An antibody at this site has to cover an exposed tryptophan and a small nonpolar patch while satisfying the acids, amides and lysines around them, groups that are costly to take out of water without a new partner. The target was a DUF4174 domain-containing protein from Burkholderiaceae, and the binder was an antibody Fv.

Target sequence: MNRYLVLAGIMGTMLMGMTTISKAGGSTAPSVEQYSWQKRLLIIFAGNADSAALSKQRATIEGSKGFPERDLLVIEVIGNDVQGVGDSASALRQRYGVKAGTFRVLLVGKDGGVKLDSHEPIESRELFKTIDAMPMRKQEAAGRGT

Starting design: VH: QVQLQESGPGLVKPSETLSLTCTVSGFSIGMHSWHWVRQAPGKGLEWLGVILDDGSTSYNTPFTSRLTISVDTSKNQFSLKLSSVTAADTAVYYCARLTWSGQEHWGQGTLVTVSS VL: EIVLTQSPDFQSVTPKEKVTITCRASQSVGSSLHWYQQKPDQSPKLLIKHASTLVSGIPSRFSGSGSGTDFTLTINSLEAEDAATYYCQQVLSLPLTFGQGTKLEIK

All structures were computational predictions, and each outcome was calculated at the interface rather than measured. Numbering runs sequentially along each chain, not by an antibody scheme. Binder residues are marked heavy or light, and all others belong to the target.

At the start, target W37 was surrounded by heavy H35 and light V91, L94 and L96. Heavy W100, in CDR-H3, lay against a surface including V32, S36 and K110 to G112. Heavy R97, T99 and S101 supplied polar partners for E33.

The first candidate, heavy H35->W / light S32->K / light H50->K / light S93->I, was predicted to impair binding severely. Heavy H35 had rested against W37, light S32 had hydrogen-bonded to D111 and light S93 had touched M136, while light H50 had no steady partner. The variant could not be placed reliably on the target, so crowding by the larger side chains was only a possible cause. The starting sequence remained the working design.

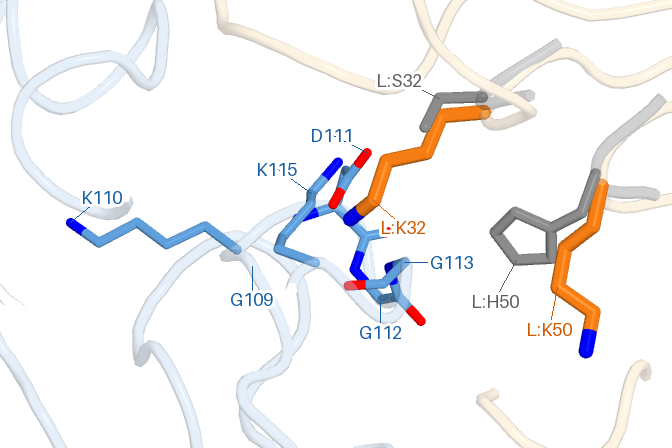
Light S32->K / light H50->K near K110, D111 and K115, with old side chains gray, new ones orange and target residues blue. Dashes in these pictures mark polar contacts in a single prediction; the description keeps to bonds found in a majority of the models.

Heavy L52->M / heavy S56->T / light V91->L / light L92->Y impaired predicted binding. In CDR-H2, heavy L52 had lain against Q38 and heavy S56 had no lasting contact. In CDR-L3, light V91 had held W37, and light L92 had met D111 and P135. With the new binding geometry uncertain, no single substitution could be blamed.

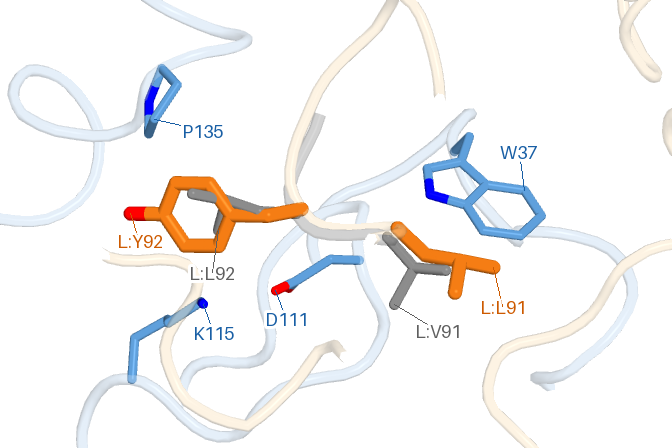
Light L92->Y / light V91->L overlaid on the earlier pose, near W37, D111 and P135.

Alone, light L92->Y was predicted to impair binding greatly. The leucine had fitted against D111 and P135, where a longer, stiffer aromatic side chain may have been hard to accommodate in this background. No dependable complex emerged to check that idea.

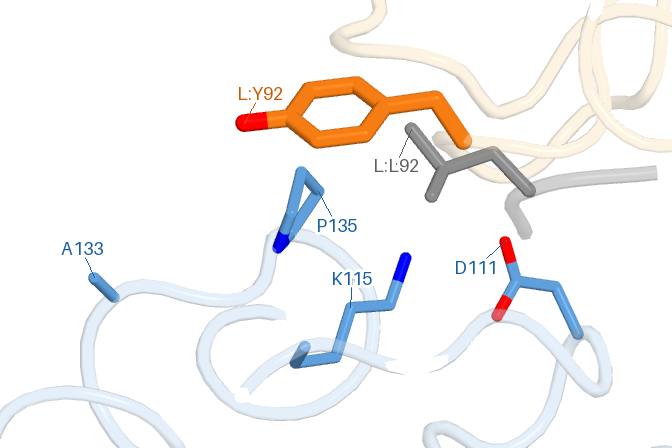
Light L92->Y beside D111, K115 and P135.

With heavy W100->M / heavy S101->I / light S93->R / light L96->I, predicted binding was badly impaired. The set removed the broad indole of heavy W100 and the hydroxyl that heavy S101 offered E33, and it altered light-chain neighbours of M136 and W37. Lost packing or hydrogen bonding could have been responsible, but the new contacts were unresolved.

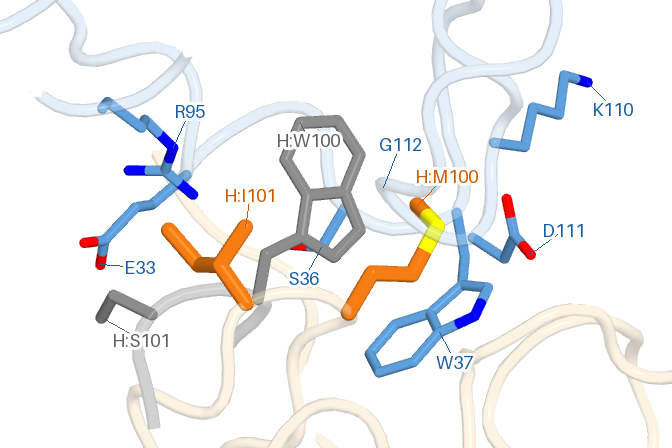
Heavy W100->M / heavy S101->I superimposed on the earlier pose, near E33, S36 and D111.

The candidate heavy L52->M / heavy Q103->L / light V91->L / light L92->Y was predicted to impair binding sharply. It repeated earlier substitutions facing Q38, W37 and P135, and put a nonpolar side chain where heavy Q103 had grazed E33. Its placement was too doubtful to show which change mattered.

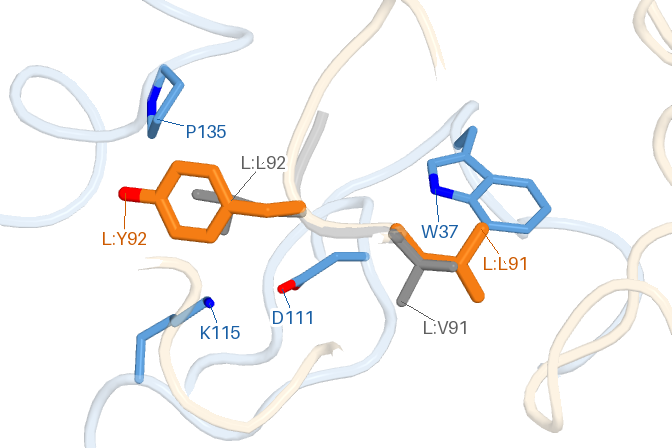
Light L92->Y / light V91->L laid over the earlier pose, with W37, D111 and P135.

For heavy L98->F / light S32->N / light S93->G / light L96->Y, the prediction was much impaired binding. Both leucines had bordered W37, the heavy one only lightly, and the serines had contacted D111 and M136. Two added rings might have crowded W37, or glycine might have loosened CDR-L3, but there was no trustworthy arrangement to inspect.

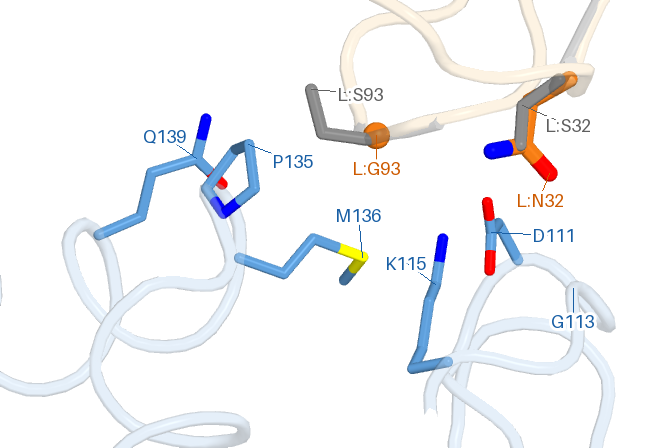
Light S32->N / light S93->G overlaid on the earlier pose, near D111, P135 and M136.

Heavy L52->M by itself strongly impaired predicted binding. Leucine had packed against Q38, whereas the methionine variant had no well-defined position on the target. Both residues are nonpolar, which suggested that leucine's branched shape mattered. The earlier set containing this substitution, light L92->Y and heavy S56->T had suffered less, so effects did not simply add. The working design was still unchanged.

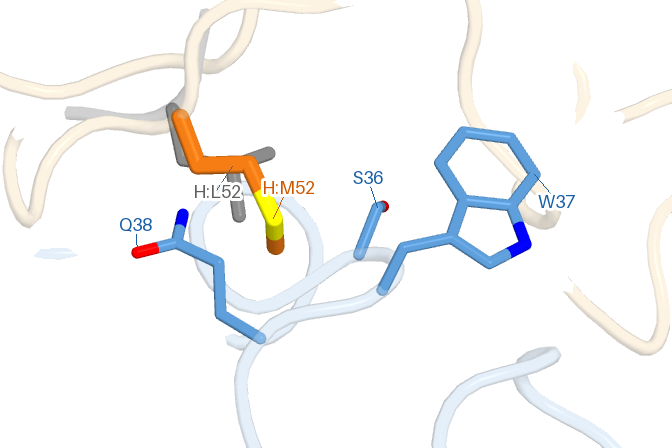
Heavy L52->M superimposed on the earlier pose, beside S36, W37 and Q38.

In CDR-H1, heavy M31->R was predicted to improve binding. Methionine had packed against Q34. Arginine kept the backbone hydrogen bond to that residue, lay against A29 and bonded to the backbones of S27 and A29. Its long side chain ends in hydrogen-bond donors, which probably suited this stretch of exposed carbonyls. Heavy H32 took up packing on Q34, although heavy T99 lost its bond to E33. This candidate became the working design.

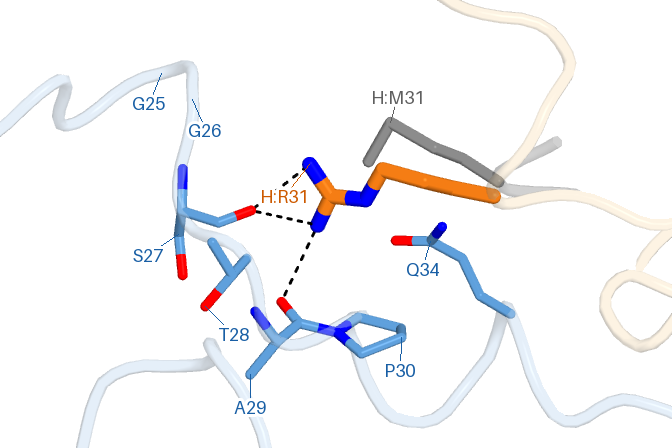
Heavy M31->R alongside S27, T28, A29 and Q34.

A large impairment of binding was predicted for heavy L98->S. In the working design this CDR-H3 leucine packed against W37, and a small polar serine would be expected to leave the ring less covered. The variant's own contacts could not be established.

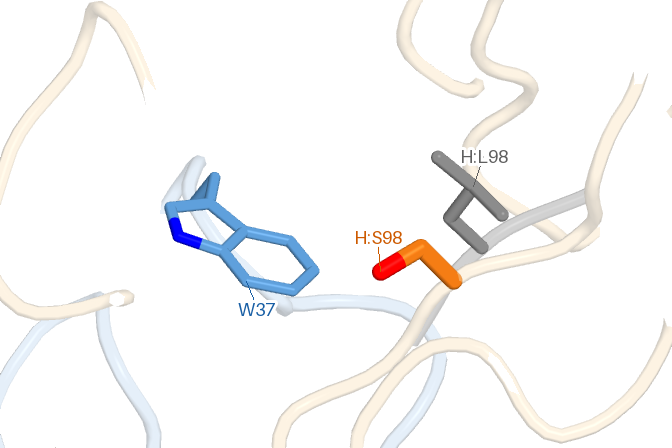
Heavy L98->S next to W37.

Heavy L52->P was predicted to impair binding severely. The leucine contact with Q38 gave way to an uncertain complex. Proline is shorter and constrains the backbone, and together with the methionine result this pointed to a need for leucine's particular shape. Heavy L52 and L98 both stayed.

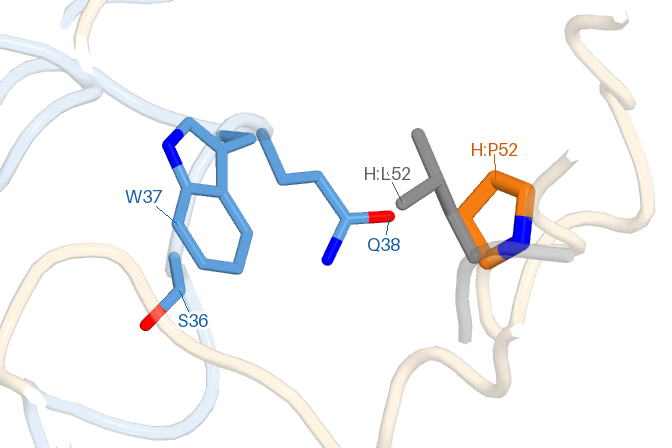
Heavy L52->P laid over the earlier pose, near S36, W37 and Q38.

Light L94->F improved predicted binding. Like leucine, phenylalanine touched W37 and M136 and made a backbone hydrogen bond to Q139, so its own contacts did not explain the gain. Elsewhere, heavy S33 gained a bond to the S36 backbone, heavy H35 bonded to W37, and heavy L52 reached that ring too. Bonds from heavy R31 to A29 and Q34, and from heavy D53 to Q38, disappeared. The larger side chain may have reseated the antibody around W37. It was carried into the working design.

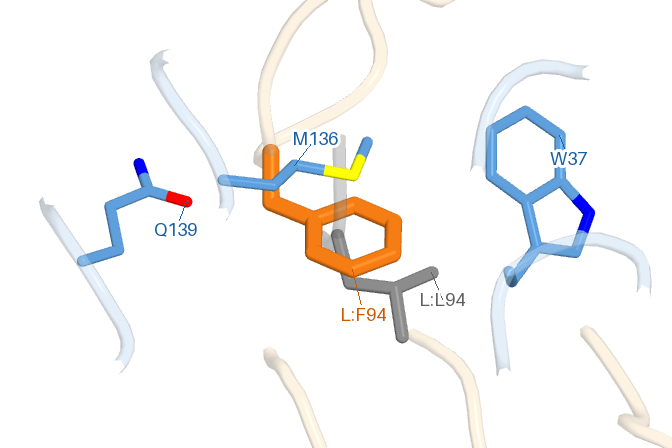
Light L94->F with W37, M136 and Q139.

Heavy S58->A / heavy Q103->V / light V91->L / light F94->L was predicted to impair binding greatly. Heavy position 58 had no steady contact either way, and heavy V103 lost the glutamine's faint touch on E33. Light L91 stayed against W37, gaining a backbone bond to it but leaving D111, while light L94 kept phenylalanine's partners. The hydrogen bonds of heavy S33, H35 and L98 to S36 and W37 vanished, and heavy E104 came close to E33. Repulsion between those acids may have contributed. The candidate was dropped.

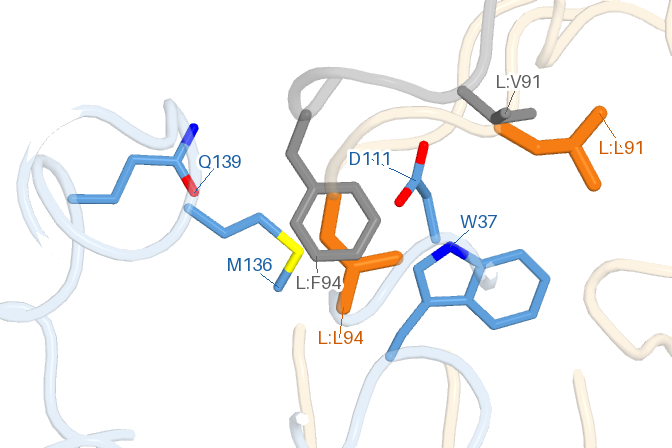
Light F94->L / light V91->L near W37, D111, M136 and Q139.

Predicted binding was heavily impaired by heavy R31->M / heavy L52->M / heavy Q103->D / light V91->L. Heavy R31 had by then only brushed the target, whereas heavy L52 and light V91 both packed against W37. Methionine at heavy 52 had already fared poorly alone, and aspartate at heavy 103 could have repelled E33. Without a reliable bound structure, both remained suspicions.

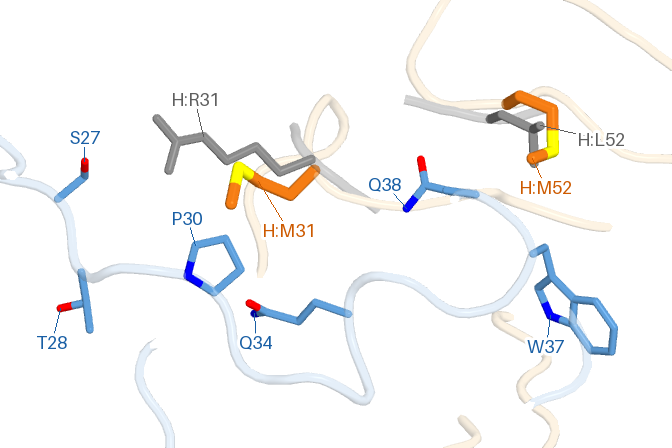
Heavy R31->M / heavy L52->M overlaid on the earlier pose, near T28, Q34, W37 and Q38.

Light L92->Y, tried on the working design with heavy R31 and light F94, left predicted binding essentially unchanged. Tyrosine packed against P135 just as leucine did. Here the leucine no longer lay against D111, so the position may have had more room than in the starting design, where the same substitution was costly. Leucine was retained.

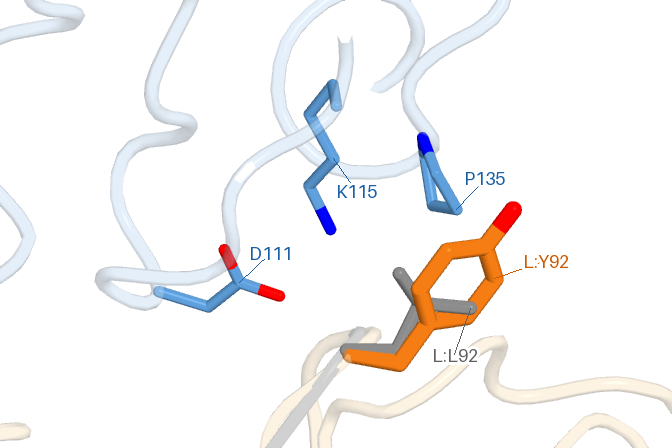
Light L92->Y with D111, K115 and P135.

Heavy S56->R / heavy T99->V / light V91->L / light F94->L was predicted to improve binding. Where serine had no steady contact, heavy R56 formed a salt bridge with D71 and a hydrogen bond to the Q38 backbone, though it also approached the like charge of K110. Heavy V99, like the threonine before it, only skimmed the target. Light L91 exchanged contact with D111 for a backbone bond to W37, and light L94 kept the same partners. Heavy R31 and D53 regained their bonds to Q34 and Q38, and heavy L98 packed against W37, while the contacts that heavy S33, H35 and L52 had gained with light F94 were lost. Both light substitutions had also appeared in a much poorer candidate, making heavy R56 a plausible contributor, but it was never tested alone. All four substitutions were kept.

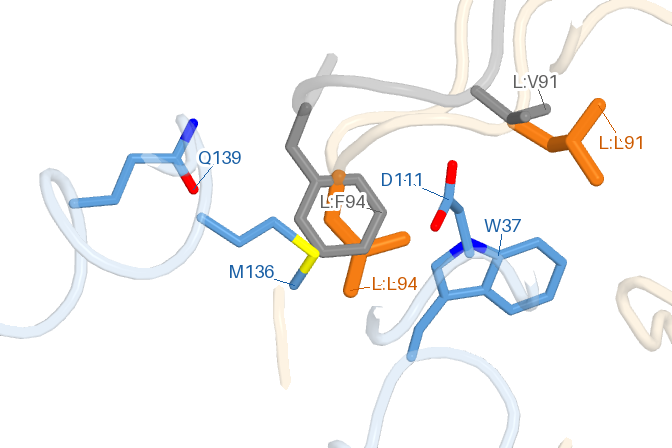
Light F94->L / light V91->L beside W37, D111, M136 and Q139.

That candidate was the best overall, predicted to bind far better than the start, with moderate confidence in its modelled interface. Its net changes were heavy M31->R / heavy S56->R / heavy T99->V / light V91->L.

Final design: VH: QVQLQESGPGLVKPSETLSLTCTVSGFSIGRHSWHWVRQAPGKGLEWLGVILDDGRTSYNTPFTSRLTISVDTSKNQFSLKLSSVTAADTAVYYCARLVWSGQEHWGQGTLVTVSS VL: EIVLTQSPDFQSVTPKEKVTITCRASQSVGSSLHWYQQKPDQSPKLLIKHASTLVSGIPSRFSGSGSGTDFTLTINSLEAEDAATYYCQQLLSLPLTFGQGTKLEIK

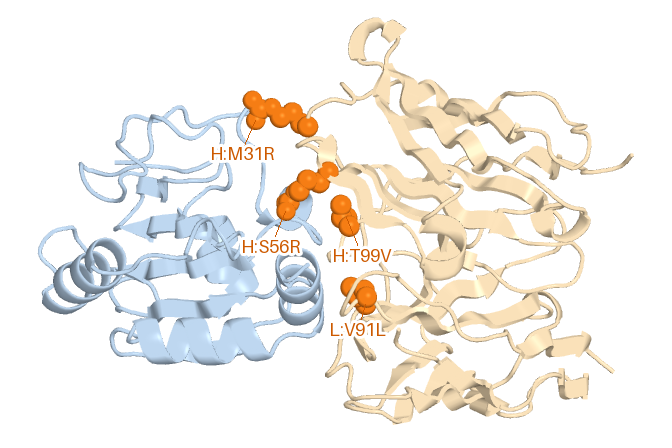
The whole final complex, with the target pale blue, the binder pale orange and side chains that differ from the start as orange spheres.

The predictions favored a mostly nonpolar enclosure for target W37, built from heavy H35 and L98 and light L91, L94 and L96, with either leucine or phenylalanine at light 94 also covering M136. They favored leucine at heavy 52 against Q38, and long hydrogen-bond donors at the rim: arginine at heavy 31 for exposed backbone and, less certainly, at heavy 56 for D71. Every working design kept the broad ring of heavy W100 and the small hydroxyls of heavy S101 and light S32, facing E33 and D111, although none was varied alone. The predictions argued against methionine or proline at heavy 52, serine at heavy 98 and, more tentatively, acids near E33 or several added rings around W37. Tyrosine at light 92 was neutral at best, and its cost depended on the rest of the design.